# Shaping a minibinder against LARV_03245

The target is LARV_03245, a bacterial nucleoid-associated protein. Its binding site consists of helical surfaces and neighboring loops, where methionines and leucines lie among polar side chains.

Target sequence: MAKGFNRPAGGGGAGGGMMQQLRRLQEQMEQVQAQLADETVTASVGGGAVKVVMTGQQVCRSVEIDPEMLKDADAEMLQDLILSAVNSALDQSRELASNRMGPLAGGMPGMGF

Starting minibinder, 63 residues long: SNLLRKARSPEEANAVIMGAIIVAMIEAGFEPEPGFASEEERRLMEEYARRYHEFLERVRREQ

Folding the sequences together gives this model.
Amino acid sequence: MAKGFNRPAGGGGAGGGMMQQLRRLQEQMEQVQAQLADETVTASVGGGAVKVVMTGQQVCRSVEIDPEMLKDADAEMLQDLILSAVNSALDQSRELASNRMGPLAGGMPGMGF
Amino acid sequence: SNLLRKARSPEEANAVIMGAIIVAMIEAGFEPEPGFASEEERRLMEEYARRYHEFLERVRREQ
Repeated sequence: MAKGFNRPAGGGGAGGGMMQQLRRLQEQMEQVQAQLADETVTASVGGGAVKVVMTGQQVCRSVEIDPEMLKDADAEMLQDLILSAVNSALDQSRELASNRMGPLAGGMPGMGF
Repeated sequence: SNLLRKARSPEEANAVIMGAIIVAMIEAGFEPEPGFASEEERRLMEEYARRYHEFLERVRREQ
């Protein structure tokens, strides 16, 4: 549809609302970012040998290592499990943020999500 | 979308969403009424669009 819809200013109504919609979206995104600071994801690897809890803002809140893992594990195996758990937690954290923010973009007129 | 998943942080995700919307509106032919966008607002829109394009280039390089 043509911008302006026969307006004398060539689209004043649609153009005049754009900045208000963007400001409202920015406010909503700020609220979502505040929520992400308190929401967490948990990555568990090695059948529960290592668990990492991370916020949606990618702040690590805890690391848990199953004591049974320490009986016969060497340092290299433990390092690999920790690396895997941290990277998985980061991926989950990014997905959490995307899931919370994506619908806001889809609510904008004309964006077609 | 798959693209939003490639953002490195919530801050980058915010910039990508805002930039994509701004670029889409410009491409759809939206023109602001005289005086509705301040110089500061115009500068902010340009910055979001720039960050969006930089993000797209990074994603393209990383596949």

All structures and binding effects described here come from computation, and none has been measured in a laboratory. Each mutant is made from, and compared with, the best design so far, called the reference. Initially, that is the starting design.

## The first helix and its surroundings

What happens when P10S and A20M put a serine and a methionine into the binder's first helix? The mutant is predicted to bind worse. In the reference, binder Pro10 rests against target Leu36 and Gln57, while binder Ala20 only grazes target Met111. Serine may give up useful packing, or methionine may crowd its neighbors. The mutant cannot be placed reliably on the target, so both possibilities stay open.

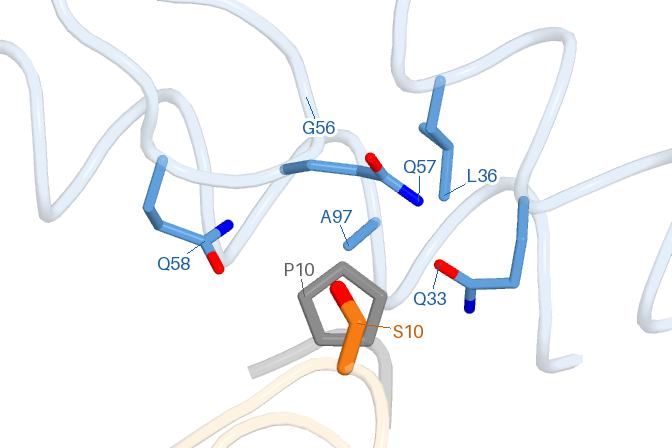
P10S near target Leu36, Gln57 and Gln58, with the old side chain in gray, the new one in orange and target residues in blue. Here and below, any dashes link polar atoms that lie close in one sampled model; the text goes by what most predictions agree on, which may be fewer bonds.

How does the binder fare with L4I in its leading loop and E41L in its second helix? It comes out about level in the prediction, and the reference stays. Binder Ile4 keeps leucine's contact with target Ser98 and adds Met101. Binder Leu41 meets target Met18 and Met19, whereas glutamate only brushed Arg23. The binder also shifts, gaining a salt bridge from its Arg5 to target Asp91, among other contacts, but losing a hydrogen bond to target Gln58. These changes may cancel out.

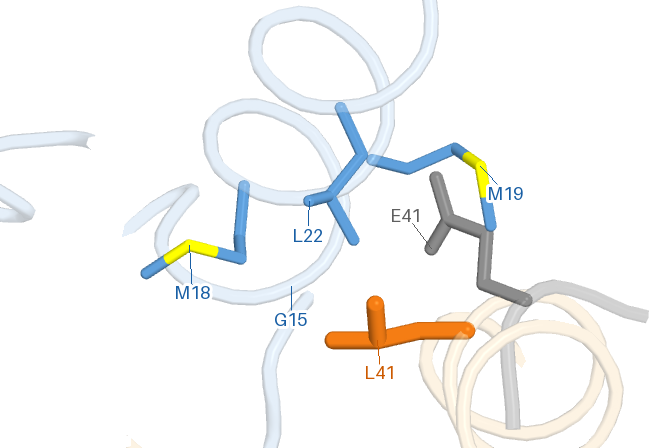
E41L near target Met18, Met19 and Leu22, with the old binder laid onto the new pose.

Does it matter if R5Q removes a positive charge from the leading loop? Predicted binding stays about the same, and the mutation is not kept. Binder Arg5 has only a glancing contact with target Ser98, so there may be little to lose, although the mutant's position on the target is uncertain.

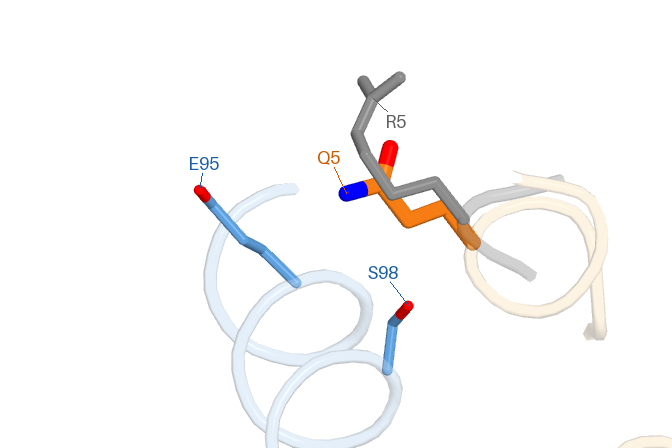
R5Q beside target Glu95 and Ser98.

What if M18R adds a positive charge to the first helix? The calculation disfavors it. Binder Met18 lies against target Leu25 and Met29, a nonpolar patch suited to its flexible, oily side chain. No dependable model of the mutant complex emerges, but burying a charge there would probably be costly.

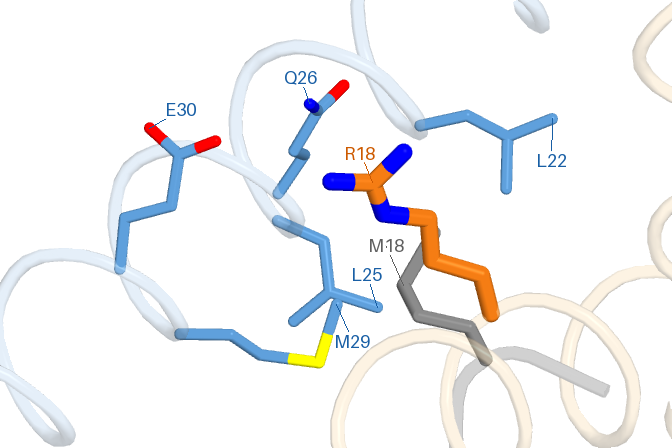
M18R among target Leu22, Leu25, Gln26 and Met29.

And the opposite exchange, R8M, in the leading loop? This mutant comes out behind in the prediction. Binder Arg8 hydrogen-bonds to target Gln58 through its backbone, which methionine could do in principle. With the mutant's placement unresolved, the contacts do not explain the loss.

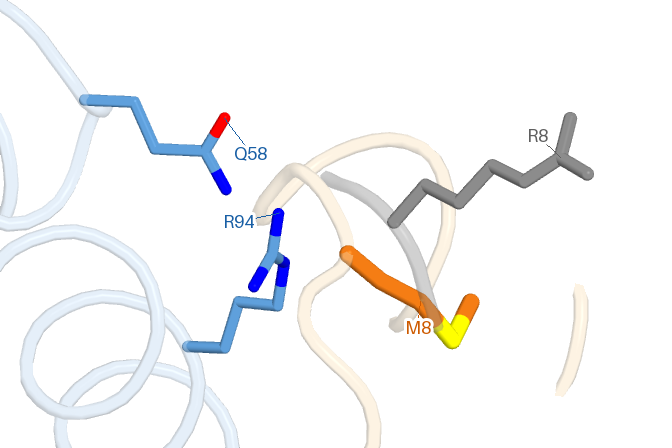
R8M near target Gln58 and Arg94, with the mutant laid onto the reference's pose.

What do two smaller, polar side chains do, with L4T in the loop and M18S in the helix? The pair is predicted to bind worse. Binder Leu4 normally meets target Ser98, and a serine at binder position 18 is probably too short to cover target Leu25 and Met29. The new contacts are uncertain, and either mutation could contribute.

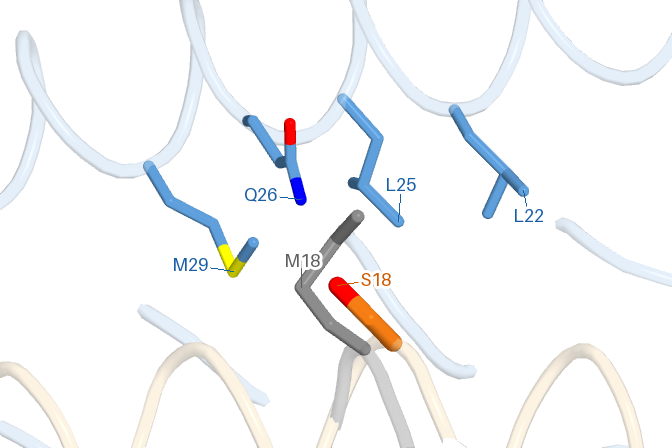
M18S with target Leu22, Leu25, Gln26 and Met29.

Suppose M18W supplies a large aromatic ring, together with R8L in the loop: which way does that go? The combination is disfavored by the calculation. Tryptophan is largely nonpolar, but it may be too bulky and rigid to fit against target Leu25 and Met29. The mutant has no trustworthy docked structure, and replacing binder Arg8 has already proved unfavorable alone, so the ring cannot take all the blame.

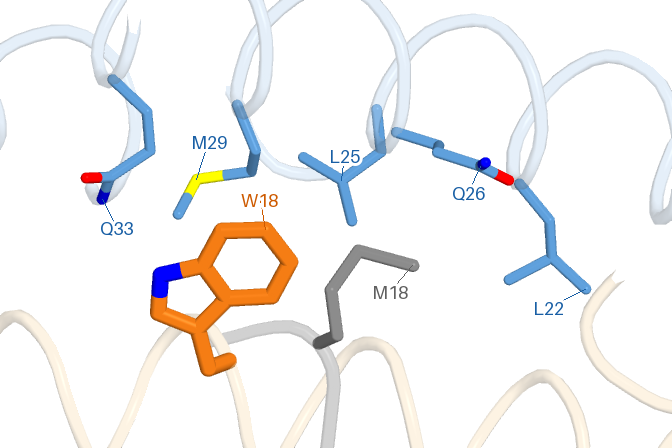
M18W near target Leu25, Gln26, Met29 and Gln33.

What follows when R8Q and E41Q turn two charged residues into glutamine? The mutant falls behind in the prediction. In the reference, binder Arg8 makes its backbone bond to target Gln58, and binder Glu41 lies just within reach of target Arg23. Where the glutamines sit is unclear. Every mutant that replaces Arg8 has done worse, which hints at a role for that side chain beyond the visible contacts.

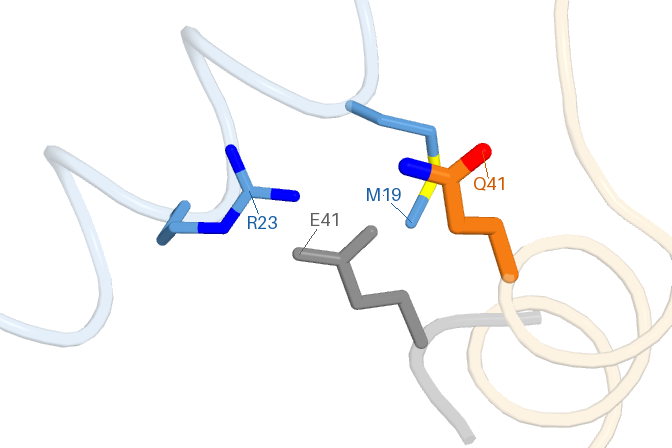
E41Q beside target Met19 and Arg23.

How is a neutral amide, M18N, received in the first helix? It is predicted to bind worse. Although the model cannot settle this complex, asparagine is shorter and more polar than methionine and seems a poor partner for target Leu25 and Met29. Together with M18R, this single mutation suggests that the patch prefers a nonpolar cover.

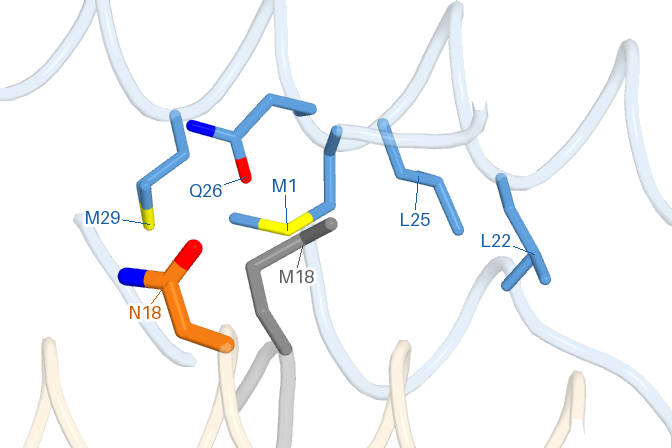
M18N among target Leu22, Leu25, Gln26 and Met29.

What if I17W and I21L change shape on successive helical turns while staying hydrophobic? The calculation disfavors the pair. Binder Ile17 nestles among target Met29, Met101 and Ala105, and binder Ile21 touches target Leu22, Met108 and Met111. Tryptophan might overfill the first of these spaces, but there is no reliable mutant structure to confirm this, and leucine's effect is not separated out.

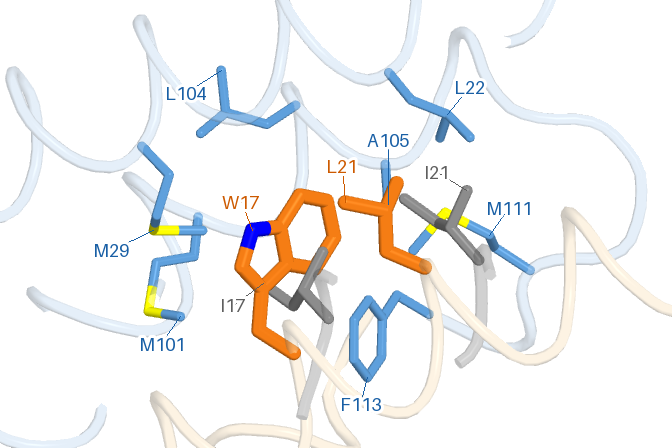
I17W and I21L with target Leu22, Met29, Met101, Ala105 and Met111.

## Both helices and the connecting loop

How do A24L, which enlarges a first-helix side chain, and E41K, which reverses a second-helix charge, work together? They come out behind in the prediction. Binder Ala24 already reaches target Met111, so leucine may lack room, while lysine could be repelled by target Arg23. Both ideas rest on the reference, because the mutant's arrangement is uncertain.

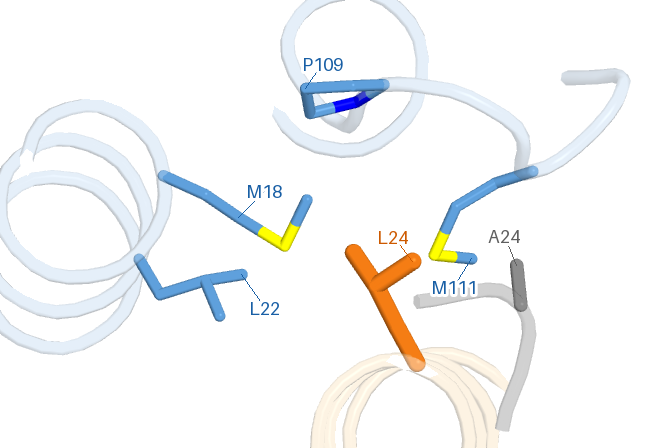
A24L near target Met18, Leu22, Pro109 and Met111.

What about shortening a glutamate in each helix with E11D and E41N? This mutant is predicted to bind worse. Binder Glu11 and Glu41 only skim target Gln33 and Arg23, respectively, and their replacements cannot be located with confidence. Such light contacts leave the result unexplained.

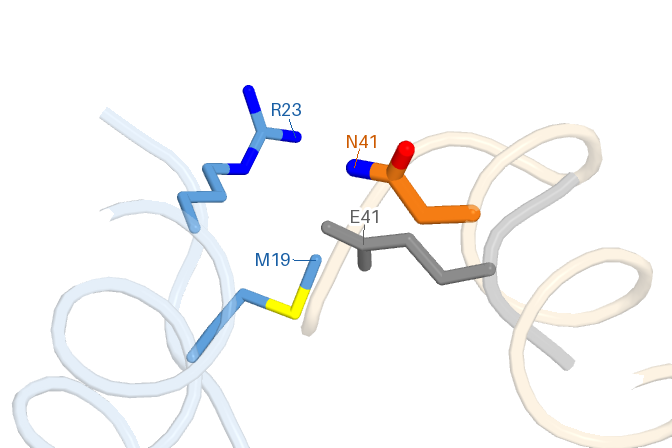
E41N beside target Met19 and Arg23.

What happens when F36E trades an aromatic ring for an acid in the connecting loop? The mutant is predicted to bind far better and becomes the reference. Binder Phe36 simply leaned on target Met19. Glu36 preserves that packing, hydrogen-bonds to the backbone of Met19, and uses its own backbone to bond with target Arg23. Target Met19 lies near the start of a helix, where exposed backbone NH groups often welcome a carboxylate, and this may explain the gain.

Elsewhere, binder Pro32 and Ala37 join in around target Met19, and binder Leu4 reaches target Phe113, while binder Ile21 loses its packing against target Leu22.

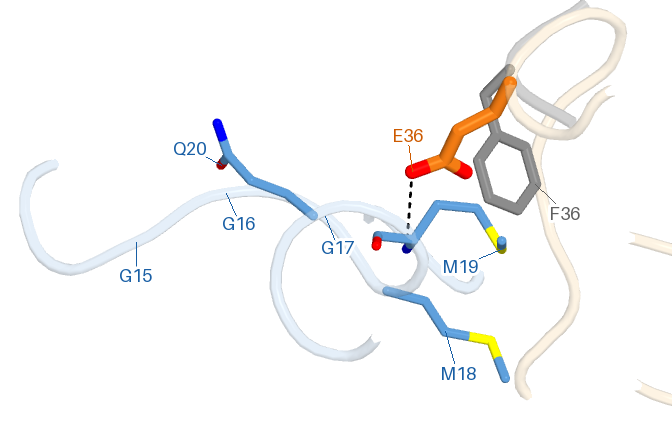
F36E with target Gly17, Met18, Met19 and Gln20.

With Glu36 in place, what comes of enlarging one first-helix residue and shrinking another through N14Y and I21A? The mutant comes out ahead in the prediction, and both mutations pass into the reference. Where binder Asn14 met only target Met29, Tyr14 spreads across Ala2, Met29, Glu30 and Gln33, a mixed surface that plausibly suits a ring with a polar tip. Binder Ile21 had been left with marginal contacts, whereas Ala21 sits against target Met108.

Binder Met18 and Glu41 also gain target Phe5, and binder Ile17 gains target Leu25, though binder Leu4 leaves target Ser98. The credit belongs to the pair, since neither mutation is tested alone.

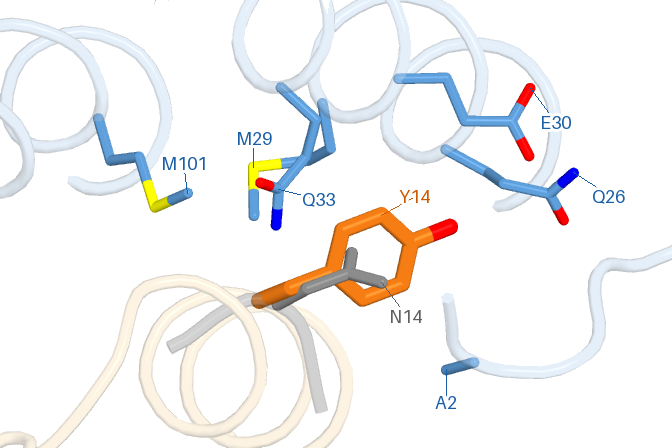
N14Y among target Ala2, Met29, Glu30 and Gln33.

How does this reference respond to two serines in the first helix, E11S and I22S? The calculation disfavors them, so they are dropped. Binder position 11 hardly reaches target Gln33 with either side chain. Binder Ile22, however, packs against target Leu22, which Ser22 only grazes, making this a plausible source of the loss. The binder also shifts, gaining contacts with target Met19 while losing some with Phe5, Glu95 and Met108, so the cause may be distributed.

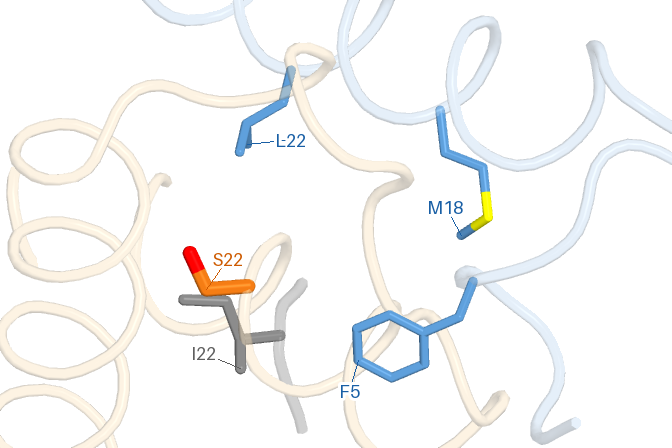
I22S near target Phe5, Met18 and Leu22.

## The second helix

What does a charge reversal, E40K, do in this helix? The calculation shows no clear preference, and the reference is unchanged. Neither glutamate nor lysine holds a steady contact with the target here, which fits a tolerant position. Binder Met18 and Glu41 do lose their packing against target Phe5, and Glu41 loses its hydrogen bond to the backbone of target Asn6, without an evident penalty.

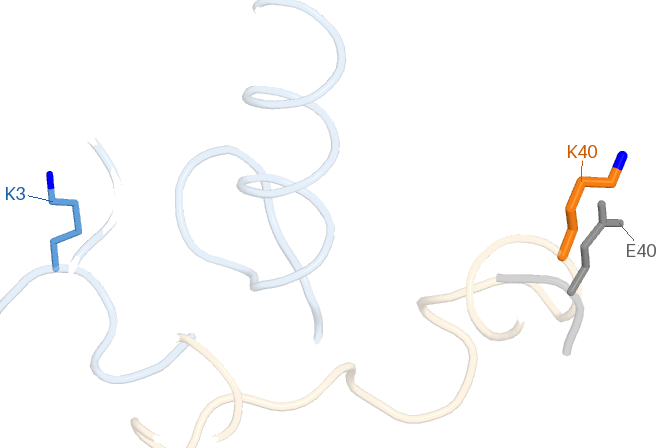
E40K shown with target Lys3.

And if L44W places a larger side chain one turn farther along? The mutant is predicted to bind about as well, and it is not carried forward. Binder Leu44 lies along target Lys3, Gly4 and Phe5, while Trp44 merely brushes target Met19, Leu22 and Gln26. The same contacts with target Phe5 and Asn6 disappear as with E40K, suggesting that this part of the target's N-terminal loop contributes little.

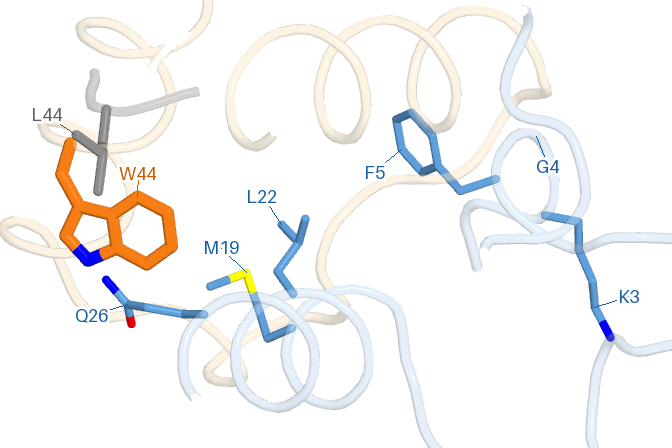
L44W with target Lys3, Gly4, Phe5, Met19, Leu22 and Gln26.

## The interface as a whole

The best design carries F36E, N14Y and I21A, and it is predicted to bind far better than the start, with a confidently modelled interface.

Its sequence: SNLLRKARSPEEAYAVIMGAAIVAMIEAGFEPEPGEASEEERRLMEEYARRYHEFLERVRREQ

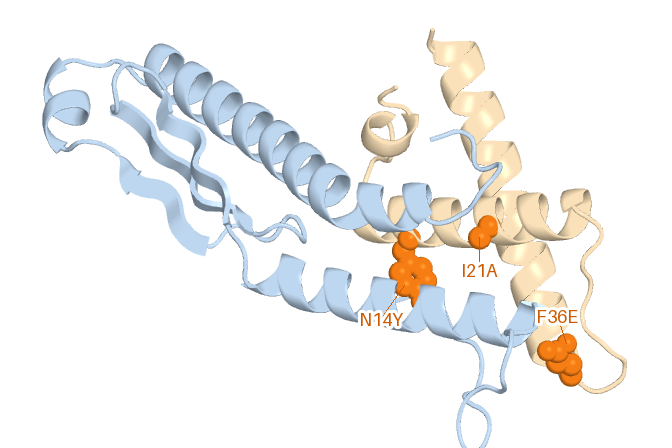
The whole final complex, with the target in pale blue, the binder in pale orange and the side chains from N14Y, I21A and F36E as orange spheres.

What, then, does this target want from a binder? The predictions favor a first helix with a nonpolar face: binder Ile17 against target Met29, Met101 and Ala105, binder Met18 against target Leu25, and binder Ile22 against target Leu22. They also favor a broad tyrosine at binder position 14 paired with a small alanine at 21. The strongest preference traced to one mutation is for glutamate at binder position 36, where it both packs against target Met19 and bonds to its backbone.

The predictions argue against charged or polar side chains at binder position 18 and against replacing binder Arg8. Less certainly, because the mutations come in pairs, they discourage serine at binder positions 10 and 22 and extra bulk at 17, 18, 20 and 24. Binder positions 40 and 44 appear more forgiving. Overall, the calculations favor closely fitted hydrophobic side chains over the target's methionines and leucines, with an acidic group where a target helix begins.